How does a binder grip a surface where oily side chains lie beside polar ones? Covering leucine and isoleucine shelters them from water, but burying a polar group costs energy unless it finds a new hydrogen-bond partner. The helices and loops of this site, on a STAS domain-containing protein from Streptomyces, posed that problem to a nanobody.

Target sequence: MDASSEDRPRGDVGFRQDGEGPVGVQYAAGGAWVIAARGDLDLTSLPPLDAALTAASAEHSQVILDVSGVTFGDSAFLNLMLRVHQNADLRVARPQPQLRRLLEITGADQVLDVRDDLDAVPRP

Starting nanobody: EVQLVESGGGLVQAGGSLRLSCVASGIIVEENILAWYRQPPGNERDWVATIMDDFTLYADSVKGRFTVSRDNAKNTLYLQMNSLEPEDTATYYCWDVMNGIWGQGTLVTVSS

Residues are numbered sequentially, without an antibody scheme. All structures and binding effects here are model predictions, and experiments might show something different.

At the start, the binder's framework residues Y37 and W47, along with T50 in CDR2, hydrogen-bonded to the target's backbone at I105 and T106. The rest of CDR2 covered the target's helix from L78 to Q86, while CDR1 and CDR3 lay near S75 and I105. Each mutation below was made in the binder and compared with the incumbent, the best design so far.

According to the structural model, I33H in CDR1 decreased binding. Isoleucine had touched the target's S75 and T106, whereas histidine kept only S75. The binder's M52 also lost the target's N79, and its V97 lost T106. A flat, polar ring probably filled this space less well, and the starting design stayed.

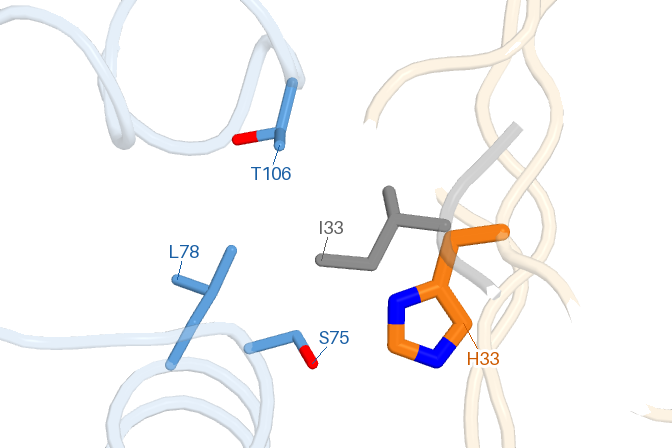
I33H beside target S75, L78 and T106, with the old side chain gray, the new one orange and target residues blue, as in all close-ups. Dashes in these pictures mark polar contacts in a single prediction; the discussion ignores those that don't recur across predictions.

For M52V in CDR2, the prediction was enhanced binding. Both side chains lay against the target's L78 and N79, and the binder's M98 now reached the target's F72. Valine may have offered similar nonpolar contact with less flexibility to surrender on binding. This mutant became the incumbent.

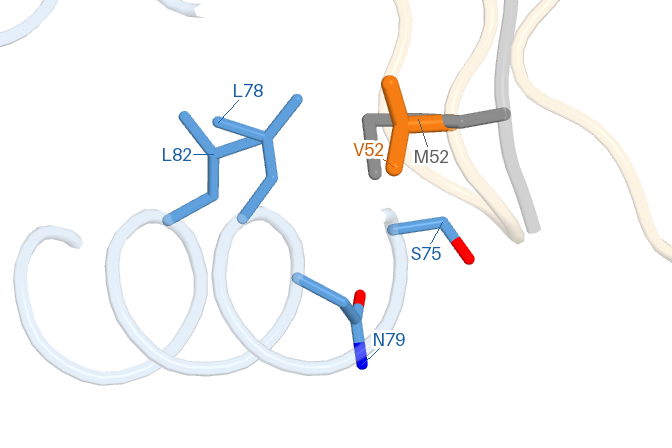
M52V with target S75, L78, N79 and L82.

Here F55Y, also in CDR2, lowered predicted binding. Either ring rested on the target's N79, L82, R83 and Q86, so the contacts did not explain the loss. Perhaps the added hydroxyl gave up water without finding a partner. Phenylalanine was retained.

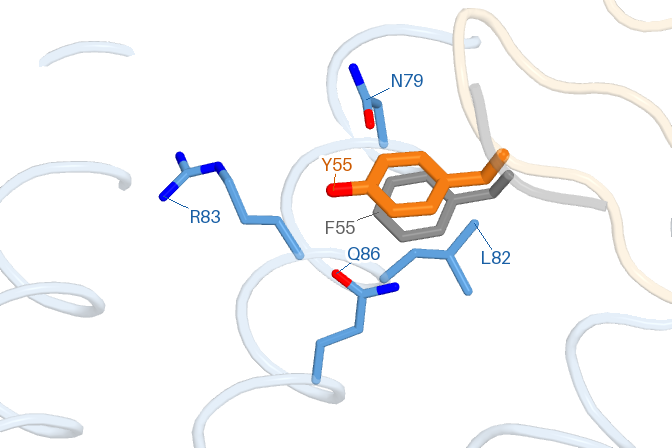
F55Y with target N79, L82, R83 and Q86.

In the model, V52A decreased binding sharply. Valine had met the target's L78 and N79, but alanine held no lasting contact, and new packing of the binder's L57 on the target's L82 did not compensate. A methyl group was probably too short to reach the helix.

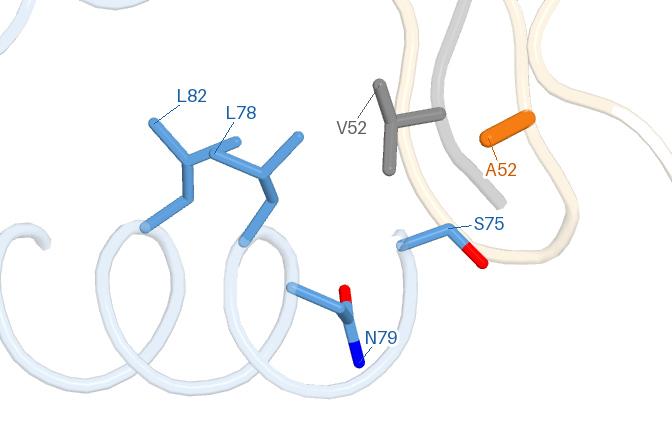
V52A with target S75, L78, N79 and L82.

The predicted call on G100D in CDR3 was stronger binding. Neither residue made stable contact with the target, leaving the gain unexplained, although replacing glycine can restrain a loop. The new incumbent carried M52V and G100D.

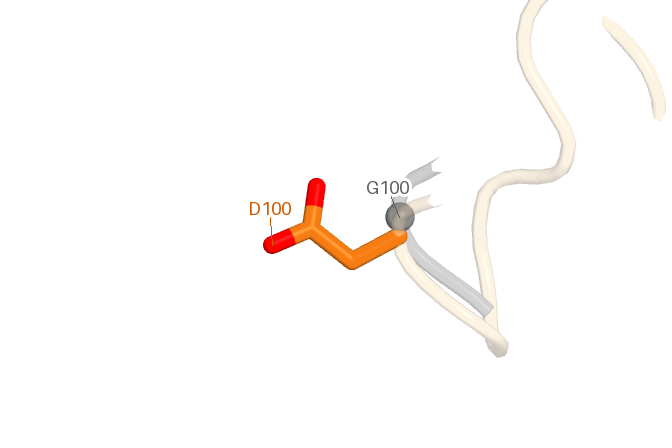
G100D, with no target residue near enough to draw.

Here F55D greatly lowered the expected binding. Aspartate still touched the target's L82 and formed a hydrogen bond to Q86, but it gave up N79 and R83, and the binder's D53 no longer packed against N79. A hydrogen bond apparently could not replace the broad, nonpolar face of the ring.

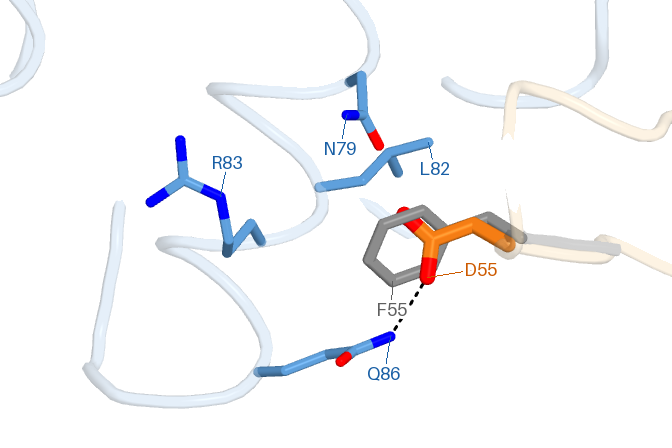
F55D with target N79, L82, R83 and Q86.

According to the model, D54N in CDR2 left binding essentially unaffected. Aspartate had only grazed the target's N79, and asparagine had no persistent contact. The charge seemed to matter little at this edge, and the incumbent stood.

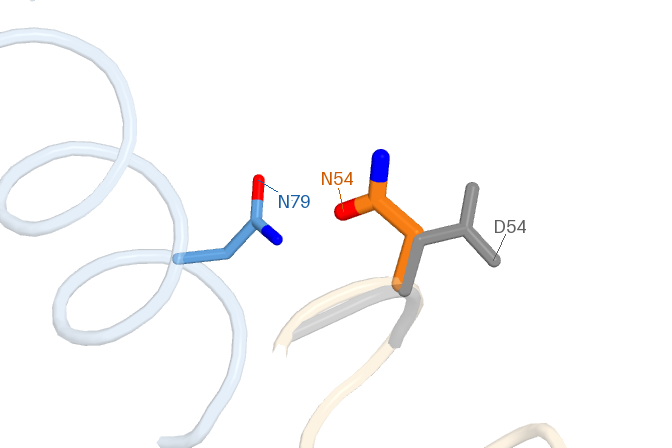
D54N near target N79.

For the neighbouring D53E, the prediction was little change in binding. Both acids lay against the target's N79 and hydrogen-bonded to it. The extra methylene appeared to be accommodated without benefit, so it was not kept.

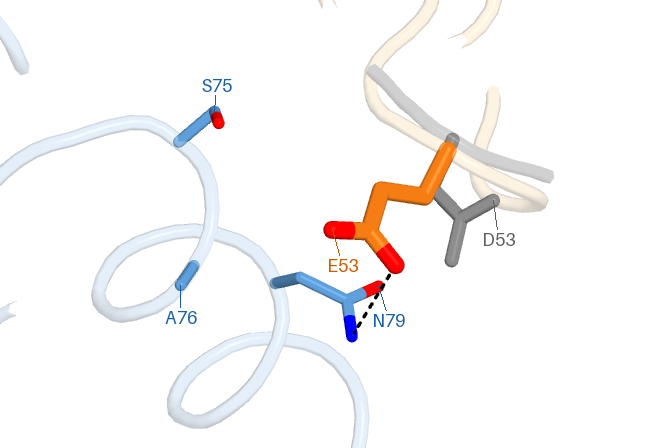
D53E with target S75, A76 and N79.

Here V29I, D53G and V97I together raised predicted binding. Position 29 in CDR1 had no steady hold on the target before or after. Glycine at 53 gave up the hydrogen bond to the target's N79 and merely brushed it. In CDR3, isoleucine at 97 covered the target's I105 and T106, as valine had. Its extra carbon may have improved the fit, but no mutation was tested alone, so none could take the credit. All three entered the incumbent.

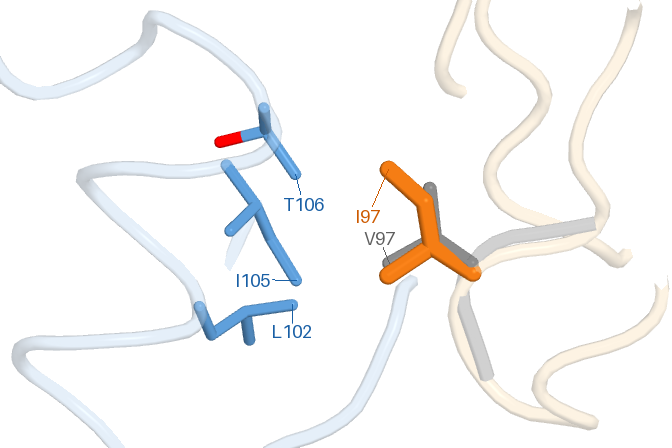
V97I with target L102, I105 and T106.

The structural model found binding about the same with E31Q in CDR1. Both residues hydrogen-bonded to the target's S75 through their own backbone, which plausibly made the side chain's charge unimportant. Glutamate stayed.

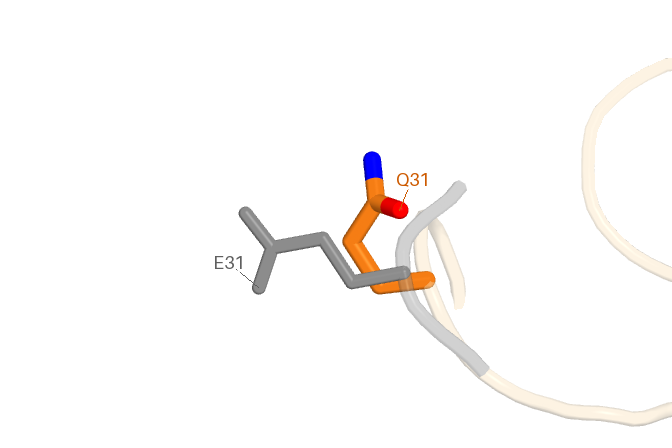
E31Q, with no target residue close enough to be shown.

The call on W95L in CDR3 was no appreciable change in predicted binding. Leucine touched the target's I105 just as tryptophan had, and the binder's Y37 gained packing on that same residue. A smaller nonpolar group apparently sufficed, but the incumbent kept tryptophan.

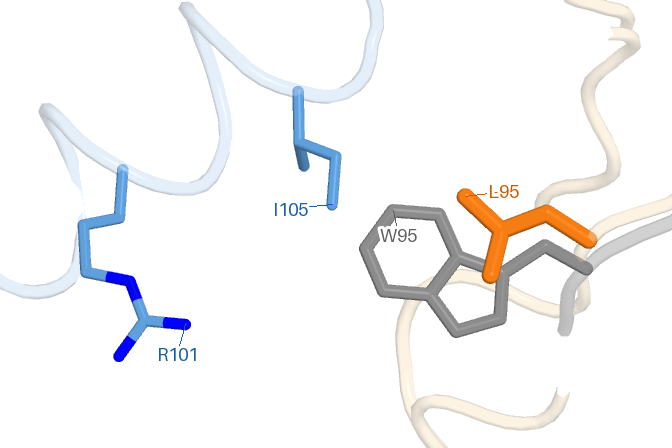
W95L with target R101 and I105.

Here I97L lowered modelled binding steeply. Isoleucine had covered the target's I105 and T106, while leucine met L102 and I105, and the binder's M98 lost the target's F72. Since these side chains are isomers, shape was the likely cause: moving the branch away from the backbone seemed to sacrifice the fit against T106.

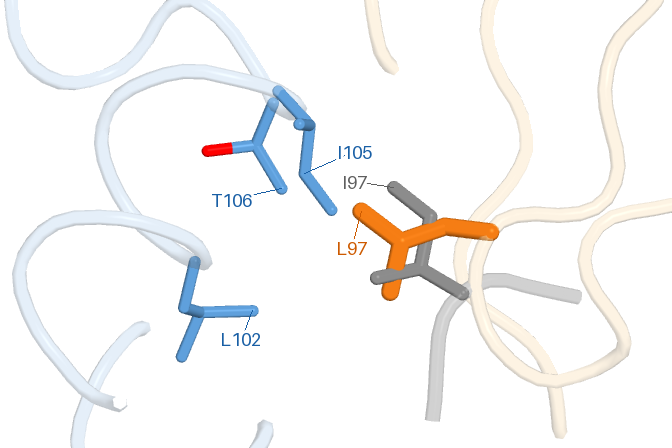
I97L with target L102, I105 and T106.

According to the model, N32A in CDR1 made no real difference to binding. Neither asparagine nor alanine engaged the target consistently, so there was presumably little to lose. The incumbent was unchanged.

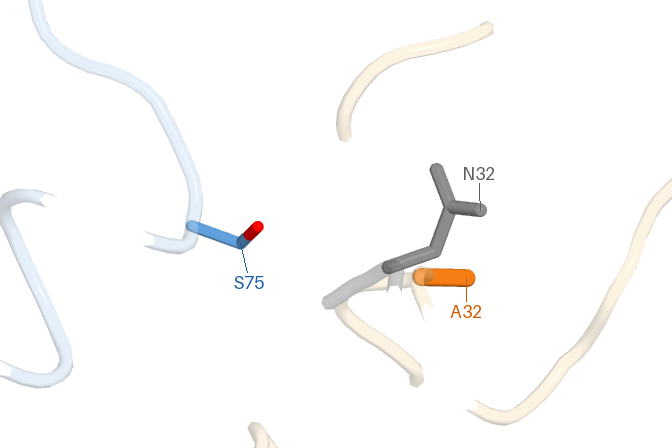
N32A near target S75.

For I97Q, the prediction was reduced binding. Glutamine exchanged the target's I105 and T106 for L102. The binder's M98 came away from both F72 and D74 of the target, although its L57 gained V111. Like leucine, glutamine lacks a branch at the beta carbon, which may be why both missed T106. The contacts did not explain why the polar residue cost less.

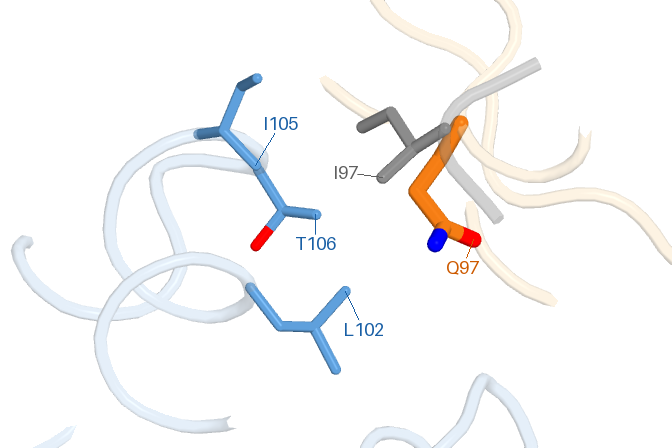
I97Q with target L102, I105 and T106.

Here D54G kept predicted binding about steady. Glycine, like aspartate, only skimmed the target's N79. Together with D54N, this suggested that the side chain contributed little, and the mutation was not adopted.

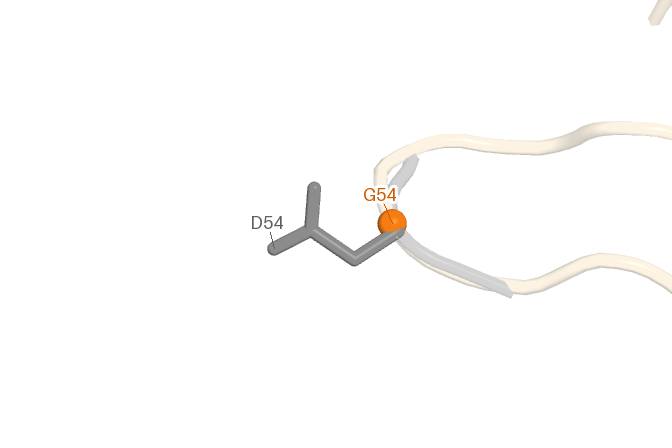
D54G, with no target residue within drawing range.

In the structural model, V52P decreased binding severely. Valine, which by then lay against the target's S75 and L78, gave way to a proline touching L78 and L82. Proline restricts the backbone and lacks an amide hydrogen, so it may have distorted CDR2 despite being compact and nonpolar.

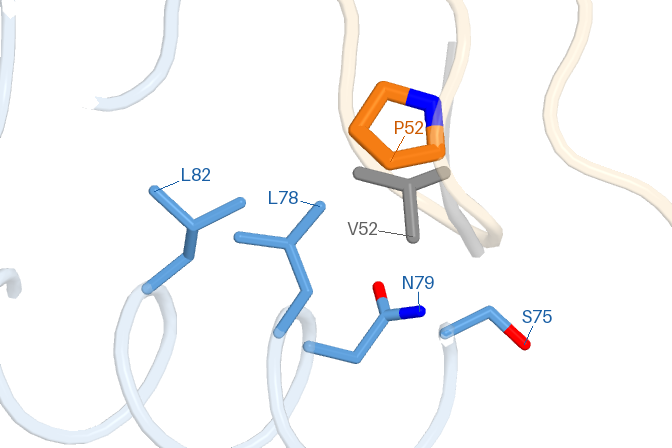
V52P with target S75, L78, N79 and L82.

The best design overall therefore carried V29I, M52V, D53G, V97I and G100D. It was predicted to bind far better than the starting nanobody, and its interface was modelled with confidence.

Final nanobody: EVQLVESGGGLVQAGGSLRLSCVASGIIIEENILAWYRQPPGNERDWVATIVGDFTLYADSVKGRFTVSRDNAKNTLYLQMNSLEPEDTATYYCWDIMNDIWGQGTLVTVSS

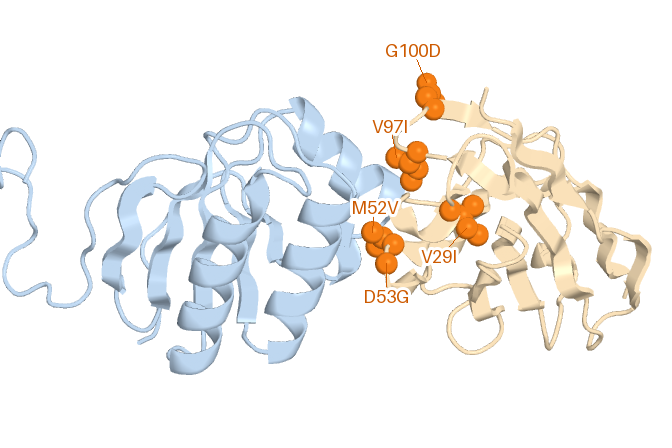
The whole final complex, with the target pale blue, the binder pale orange and side chains that differ from the start as orange spheres.

For this target, the predictions favored nonpolar side chains of particular shapes. The binder did best with valine at 52 against the target's S75 and L78, phenylalanine at 55 across L82, R83 and Q86, and a beta-branched residue at 97 over I105 and T106. Isoleucine was preferred to histidine at 33. Around these, the binder's Y37, W47 and T50 bonded to the target's backbone, L57 covered L82 and A108, and M98 reached F72 and D74, though none of those binder positions was varied.

Binder positions 31, 32, 54 and 95 tolerated the substitutions tried, and aspartate was favored over glycine at 100 without an evident contact. The predictions argued against alanine or proline at 52, tyrosine and especially aspartate at 55, and leucine or glutamine at 97.